Mutating a nanobody against a DUF1292 domain-containing protein from Atopobiaceae

Target sequence: MADGLDGIEDEETTIITLNYDDGTSEECEVIGVFGHDGSDYIALGPVEDEDDVYLYRYHEGDDETFSIAEIEDDLFDSVAEAYTQIMEEATA

Starting nanobody, numbered sequentially along the chain: QVQLQQSGGGLVQAGGSLRLSCAASGRNFNIISMGWFRQAPGKEREFVGGIRWFTGETTYADSVRGRFTISRDDAKATVYLQMNSLKPEDTAVYYCATKGFIYDPDKLRLVEIWGQGTQVTVSS

A model of the two together, with the target as the first chain:
């Protein structure tokens, strides 16, 4: 979605709350779910810092649930590169 | 609360074309993927093709690759299946399905919604 008013997700944006070990929390918009190398990942955009993107592993659960988890350190760069390529292709 | 409305099926002769549509309606729904499945009499439901919403990536079953094309209209939350070079063995009830997030004020729910089905009949 590029700009000209497709991005009208303000009214229909899907929000997830991330809860951190120190007791703080952060609201994020779901940017999208993508596959890479046989696994699924989710990109989140913190609502208070529109220039940041968080990446997590994504797993479908049972009974309408899902879970996210940190990406292993040795895989993170390749997943981040995949995300960047998706975003560059969306803007090309 | 979220519904899929299908249209576009019918009877067509072998070699012909049809276009199926599937529109998602409902508030607070973030689509992860949409796709098409089909079920012929006496057979199990099989995957036809799908599209990942964020990336636009499409995948197809081998039996339809090169003949069927999936496209979408983001603004209408609609996916299309263009079926060309139809064969009698393509005769089936075609179902669209979507997987996505529904925002429930307290949390997201991951749901899978199916359309009502539409008959496609290809005569020889």
């Amino acid at each position: 979605m590029a700009d000209g008013l497709d991005g009208i997700e303000d009214e229909e944006t899907t929000i997830i709350t991330l809860n951190y070990d120190d007791g703080t929390s952060e609201e994020c918009e779901v940017i999208g779910v993508f596959g890479h190398d046989g696994s699924d990942y989710i990109a989140l955009g913190p609502v208070e810092d529109e220039d940041d993107v968080y990446l997590y592993r994504y797993h479908e659960g049972d009974d309408e649930t899902f879970s996210i988890a940190e990406i292993e350190d040795d895989l993170f760069d390749s997943v981040a590169e995949a995300y960047t390529q998706i975003m560059e292709e969306a803007t090309a | 609360q979220v519904q899929l409305q299908q249209s576009g099926g019918g009877l067509v002769q072998a070699g012909g074309s049809l276009r199926l549509s599937c529109a998602a309606s409902g508030r607070n729904f973030n689509i992860i993927s949409m796709g098409w499945f089909r079920q012929a009499p006496g057979k199990e439901r099989e995957f036809v093709g799908g599209i990942r919403w964020f990336t636009g990536e499409t995948t197809y079953a081998d039996s339809v690759r090169g003949r069927f094309t999936i496209s979408r209209d983001d603004a209408k939350a609609t996916v299309y299946l263009q079926m060309n070079s139809l064969k009698p063995e393509d005769t089936a009830v075609y179902y669209c399905a979507t997987k996505g997030f529904i925002y429930d004020p307290d949390k997201l729910r991951l749901v899978e919604i199916w359309g009502q089905g539409t008959q496609v009949t290809v005569s020889s």

All structures and effects described here are predictions from a structural model, and none has been verified by measurement.

The first candidate, p.Phe54Met + p.Thr55Val + p.Phe101Glu, was predicted to reduce affinity sharply relative to the parent, meaning the best design so far. No reliable complex emerged. In the parent, Phe54 of CDR2 lay between a target strand (Ile31, Gly32, Phe34) and helix (Tyr83, Ile86, Met87), with Thr55 alongside on Phe34 and Ile86. Phe101 of CDR3 covered the target's Val30, Val33, Ile42, Tyr58 and Phe66. Burying a carboxylate there was probably costly, but the mutations' separate effects could not be distinguished.

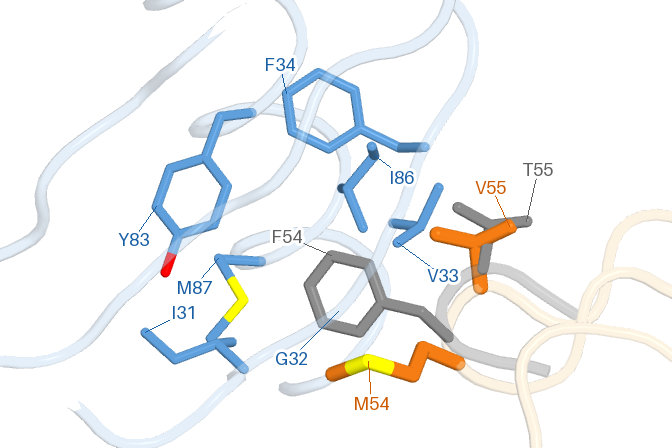
The p.Phe54Met and p.Thr55Val mutations on the parent's pose near target Phe34, Tyr83 and Ile86, with old side chains gray, new ones orange and target residues blue. The close-ups each come from a single predicted structure, whose polar contacts are dashed; the discussion ignores those that don't recur across predictions.

Applied to the same parent, p.Asn30Ile + p.Arg52Lys + p.Phe54Ile yielded a much looser predicted binder, with no dependable docking position. Asn30 of CDR1 had touched the target's Thr14, and Arg52 of CDR2 had formed a salt bridge with its Asp40. Lysine kept the charge with less reach, while isoleucine replaced the broad ring of Phe54 with a shorter, branched group. Any of the mutations could have contributed.

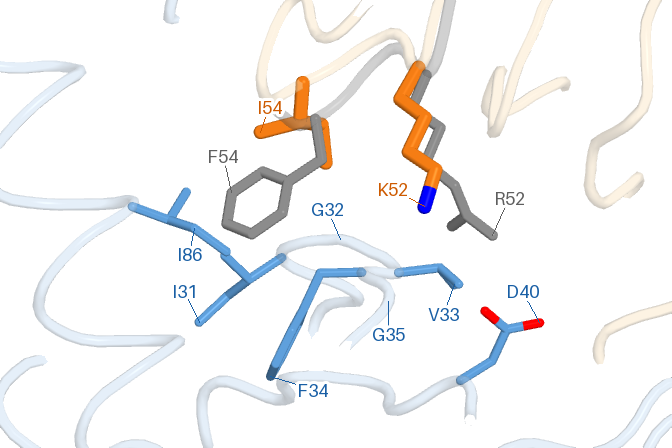
The p.Phe54Ile and p.Arg52Lys mutations on the parent's pose near target Val33, Phe34, Asp40 and Ile86.

Calculations indicated that p.Leu110Asp strongly disfavored complex formation, and the model could not place this candidate with confidence. Leu110 of CDR3 had rested against the target's Glu60 and Glu64, its backbone hydrogen-bonded to that of Glu64. Aspartate both removed nonpolar surface and introduced a negative charge beside acidic residues.

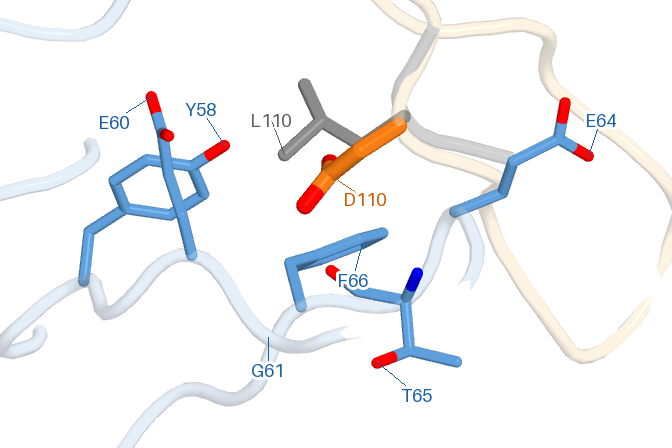
The p.Leu110Asp mutation on the parent's pose near target Glu60, Glu64 and Phe66.

The candidate with p.Leu110Ser was a much weaker predicted hit than the parent and also lacked a reliable pose. Because serine is uncharged, repulsion could not account for both results at this position. The shared loss was leucine's nonpolar bulk, which probably helped seat the loop for its backbone hydrogen bond.

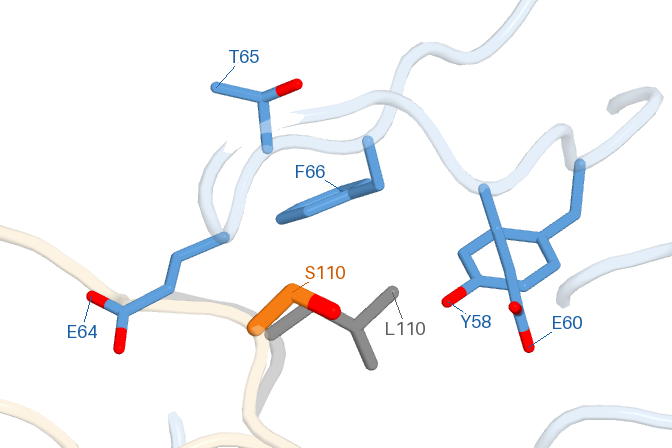
The p.Leu110Ser mutation on the parent's pose near target Tyr58, Glu60 and Glu64.

In silico, the affinity of the p.Phe101His candidate fell far below the parent's, and no convincing complex formed. Histidine retained a flat ring, but a smaller and more polar one. The target's valines, isoleucine and aromatic residues around binder position 101 presumably offered little to repay stripping water from its nitrogens.

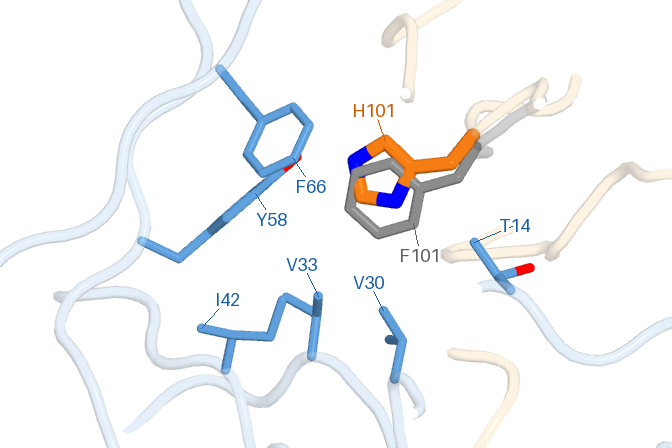
The p.Phe101His mutation on the parent's pose near target Val30, Ile42, Tyr58 and Phe66.

The p.Ser33Asp mutation enhanced predicted affinity for the target, and this candidate became the parent. Ser33 of CDR1 had made no persistent contact, whereas Asp33 lay close to the target's Glu60, a normally unfavorable pairing of like charges. Elsewhere, the binder's Arg52 gained contact with target Val33 as Phe101 lost it. These contacts did not readily explain the improvement.

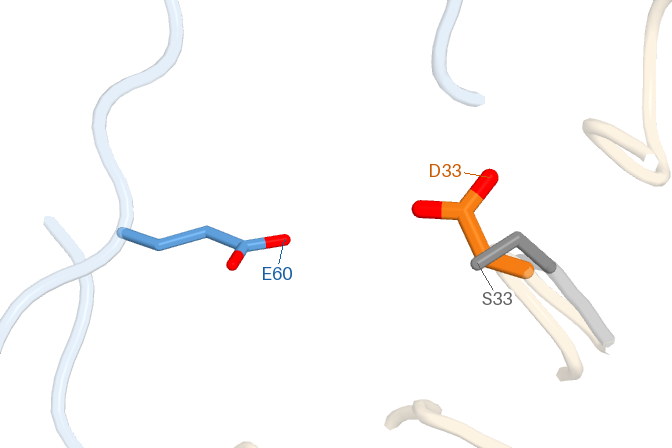
The p.Ser33Asp mutation beside target Glu60.

Introduced into this new parent, p.Phe101Asn gave a far looser binder in the model, without a trustworthy pose. Phe101 had still covered the target's Val30, Ile42, Tyr58 and Phe66, and a small, polar amide was a poor match for them. Together with the histidine result, this suggested a need for a large hydrophobic side chain.

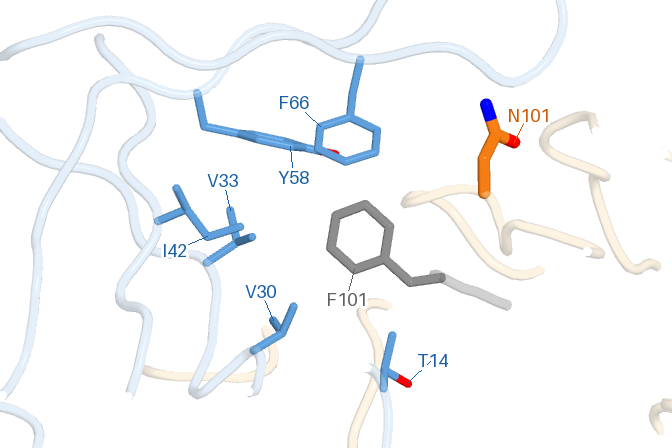
The p.Phe101Asn mutation on the parent's pose near target Val30, Ile42, Tyr58 and Phe66.

According to the calculations, p.Ile32Asp greatly disfavored association and left the docking unresolved. Ile32 of CDR1 had leaned against the target's Val33. Although this hydrophobic contact looked modest, aspartate probably both forfeited it and brought a strongly hydrated negative charge toward an already acidic protein.

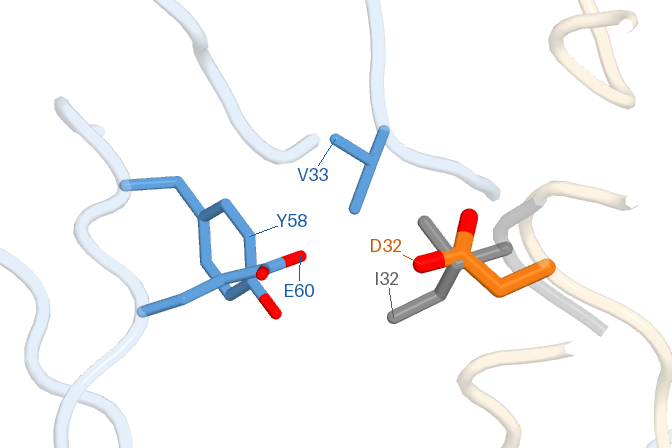
The p.Ile32Asp mutation on the parent's pose near target Val33, Tyr58 and Glu60.

With p.Arg109Thr, the nanobody was predicted to be a far weaker hit than the parent, and its placement became uncertain. Arg109 of CDR3 had formed a salt bridge with Glu64 in a target loop. Threonine had neither the charge nor the length to reproduce that pairing, which likely helped secure this part of CDR3.

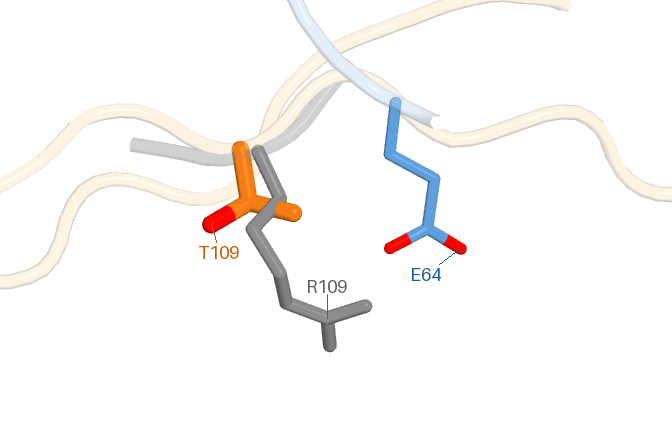
The p.Arg109Thr mutation on the parent's pose beside target Glu64.

The computed affinity of p.Ile102Leu + p.Pro105Asn + p.Leu108Ile improved over the parent's, and all three CDR3 mutations were carried forward. Positions 102 and 105 had no lasting target contact before or after. Ile108 touched the target's Thr14, Ile16 and Phe66, just as Leu108 had, while Phe101 regained target Val33. A subtle adjustment of the loop may have improved the fit, but no single mutation could be credited.

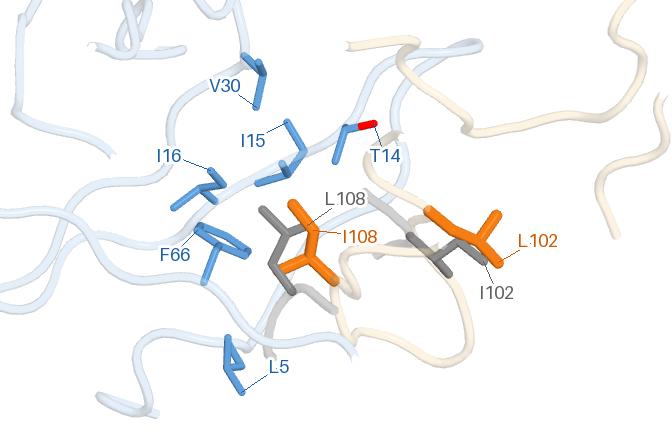
The p.Leu108Ile and p.Ile102Leu mutations near target Thr14, Ile16, Val30 and Phe66.

The combination p.Phe29Arg + p.Tyr103His + p.Lys107Pro reduced predicted affinity and was not retained. In CDR1, Phe29 had only grazed the target's Thr14, and Arg29 made no regular contact. In CDR3, Tyr103 had lain against Thr14, whereas His103 touched and hydrogen-bonded to target Glu12. Position 107 stayed clear of the target. Leu110 gained contact with target Thr65, but Phe101 lost Ile42 and Arg109 lost its salt bridge to Glu64. The new interactions apparently did not offset those losses, whichever mutation caused them.

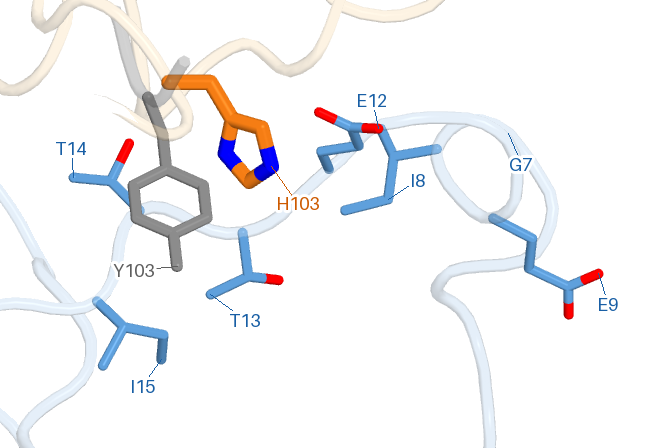
The p.Tyr103His mutation near target Glu12, Thr13 and Thr14.

On its own, p.Asn30Lys yielded a tighter predicted binder, which became the parent. Asn30 had touched only the target's Thr14. The longer lysine kept that contact, extended to Val30 and hydrogen-bonded to the backbone of Ile31. Its combination of a nonpolar stem and a hydrogen-bond-donating tip seemed to suit this strand, enough to outweigh the loss of contact between binder Phe101 and target Val33, and between binder Leu110 and target Glu64.

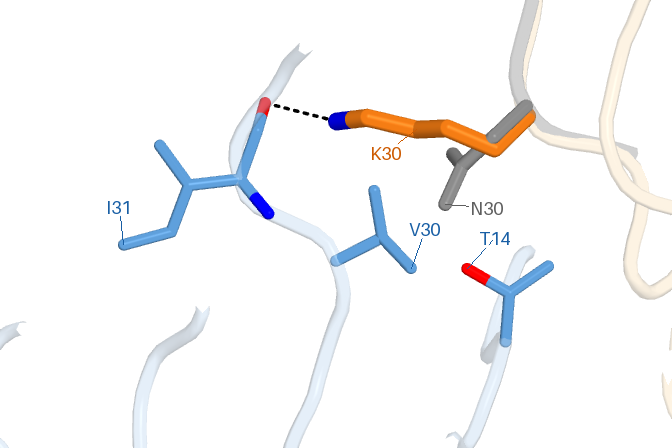
The p.Asn30Lys mutation near target Thr14, Val30 and Ile31.

The model indicated that p.Lys99Ile strongly disfavored complex formation, and no credible arrangement was found. Lys99 of CDR3 had lain along the target's Glu60 and formed a salt bridge with it. Isoleucine could not balance that acid's charge. With the binder's Asp33 also near Glu60, a positive residue here may have been especially useful.

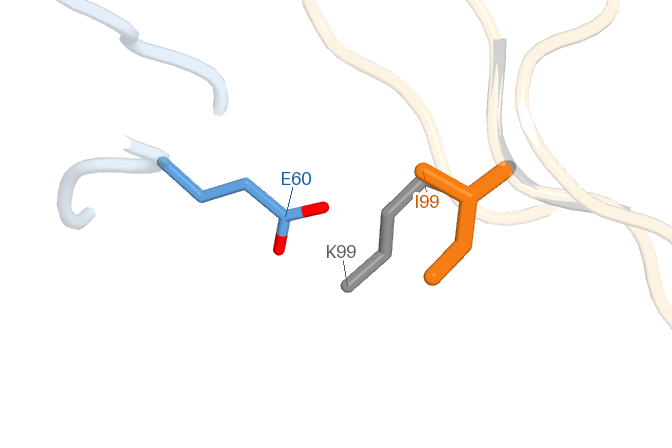
The p.Lys99Ile mutation on the parent's pose beside target Glu60.

The p.Ile108Gln candidate was a far weaker computed hit than the parent and had no well-defined pose. Ile108 had nestled against the target's Thr14, Ile16 and Phe66. Both leucine and isoleucine had been accommodated there, suggesting that this largely nonpolar site tolerated a change in branching much better than a polar amide.

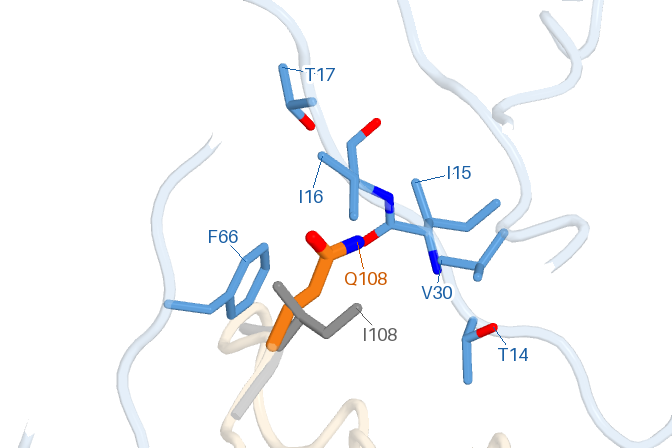
The p.Ile108Gln mutation on the parent's pose near target Thr14, Ile16 and Phe66.

In silico, affinity declined steeply from the parent's with p.Gly26Phe + p.Ile32Thr + p.Phe54Val, and the complex could not be modelled reliably. Gly26 of CDR1 had no sustained target contact, although replacing a glycine can alter a loop's shape. Threonine offered the target's Val33 less nonpolar surface than Ile32 had, and valine was probably too small to span the strand and helix as Phe54 did. Their individual contributions remained unknown.

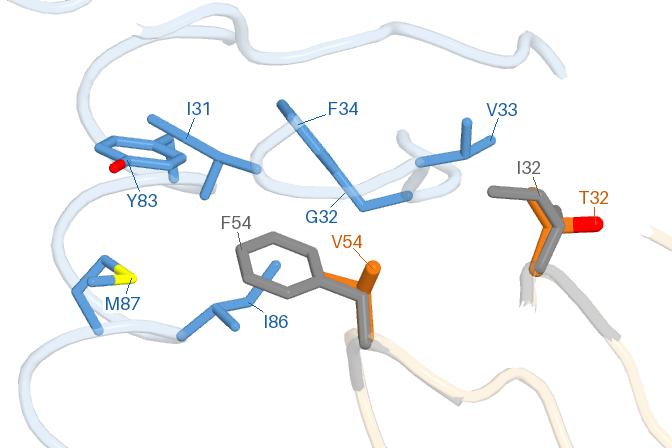
The p.Phe54Val and p.Ile32Thr mutations on the parent's pose near target Val33, Phe34, Tyr83 and Ile86.

The p.Arg52Tyr mutation greatly reduced predicted affinity for the target. Arg52 had touched the target's Val33 while forming its salt bridge with Asp40, and Tyr52 maintained neither interaction. Phe101 recovered target Val33 and the binder's Asp33 no longer lay near Glu60, but these changes evidently did not compensate. Bulk and a hydroxyl group appeared to be poor replacements for the positive charge.

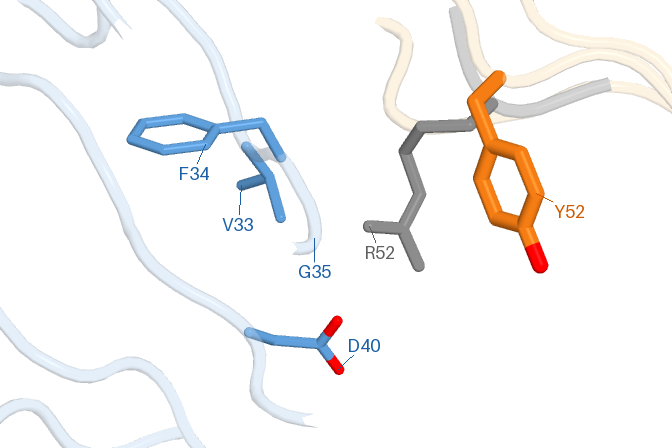
The p.Arg52Tyr mutation near target Val33, Phe34 and Asp40.

At the same position, p.Arg52Leu produced a much looser modelled binder. Leu52 held no stable contact with the target, the nanobody shifted its position, and its Asp33 again moved away from target Glu60. Neither an aromatic nor an aliphatic residue had replaced arginine, which pointed to the importance of reaching target Asp40 with a complementary charge.

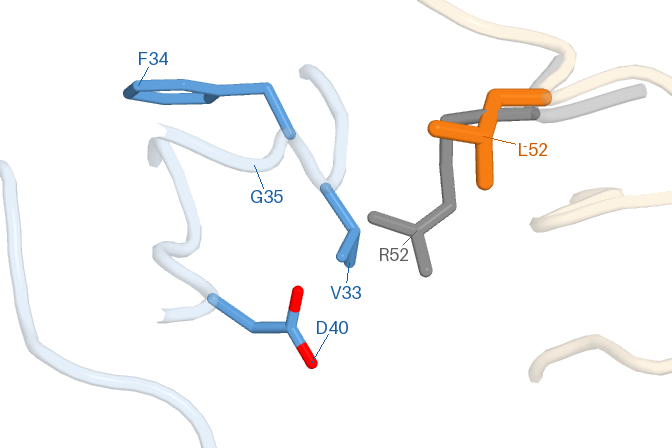
The p.Arg52Leu mutation near target Val33, Phe34 and Asp40.

Calculations showed that p.Lys99Gln heavily disfavored the complex. Gln99 did not keep lysine's hold on the target's Glu60, and the binder settled differently. Lys30 lost target Thr14, Arg109 lost its side-by-side contact with Glu64, and Asp33 left the vicinity of Glu60. Since both polar glutamine and nonpolar isoleucine fared poorly, the missing positive charge was the likeliest common cause.

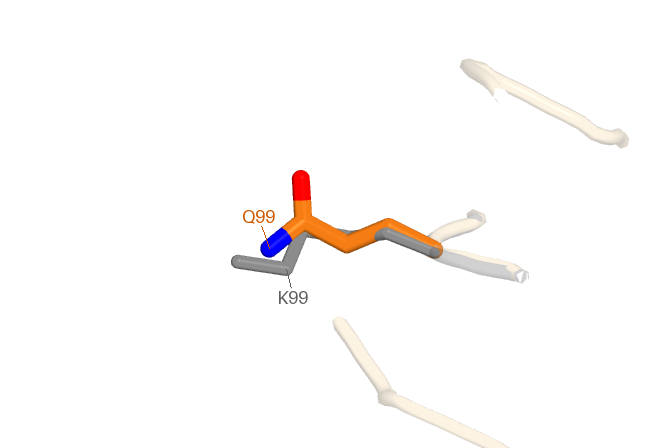
The p.Lys99Gln mutation, with the parent superposed on the candidate's pose.

The best design overall carried p.Asn30Lys + p.Ser33Asp + p.Ile102Leu + p.Pro105Asn + p.Leu108Ile. It was predicted to bind far better than the starting nanobody, with a confidently modelled interface.

Final sequence: QVQLQQSGGGLVQAGGSLRLSCAASGRNFKIIDMGWFRQAPGKEREFVGGIRWFTGETTYADSVRGRFTISRDDAKATVYLQMNSLKPEDTAVYYCATKGFLYDNDKIRLVEIWGQGTQVTVSS

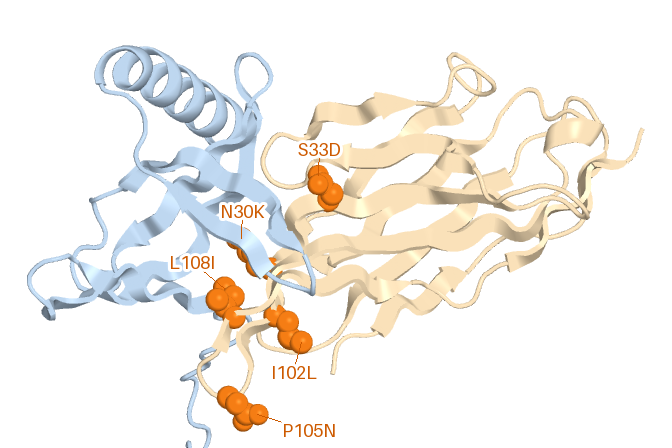
The final complex, with the target pale blue, the binder pale orange and side chains that differ from the start shown as orange spheres.

The predictions favored a binder that covered the target's hydrophobic surfaces and met the surrounding acids with positive charges. Binder position 101 needed a large nonpolar ring over target Val30, Ile42, Tyr58 and Phe66. Position 108 suited isoleucine or leucine against Ile16 and Phe66, position 32 suited isoleucine against Val33, and position 110 favored leucine, with its backbone bonded to Glu64. Phe54 made broad contact between the target's strand and helix and appeared worth preserving, although it was only mutated in combinations.

The favored salt bridges joined binder Arg52 to target Asp40, Lys99 to Glu60 and Arg109 to Glu64, while lysine at position 30 added a hydrogen bond to the backbone of target Ile31. Asp33 was also favored, though its contacts did not show why. The changes to avoid, according to the model, were neutralizing the basic residues in those salt bridges and placing polar or acidic side chains at binder positions 32, 101, 108 and 110.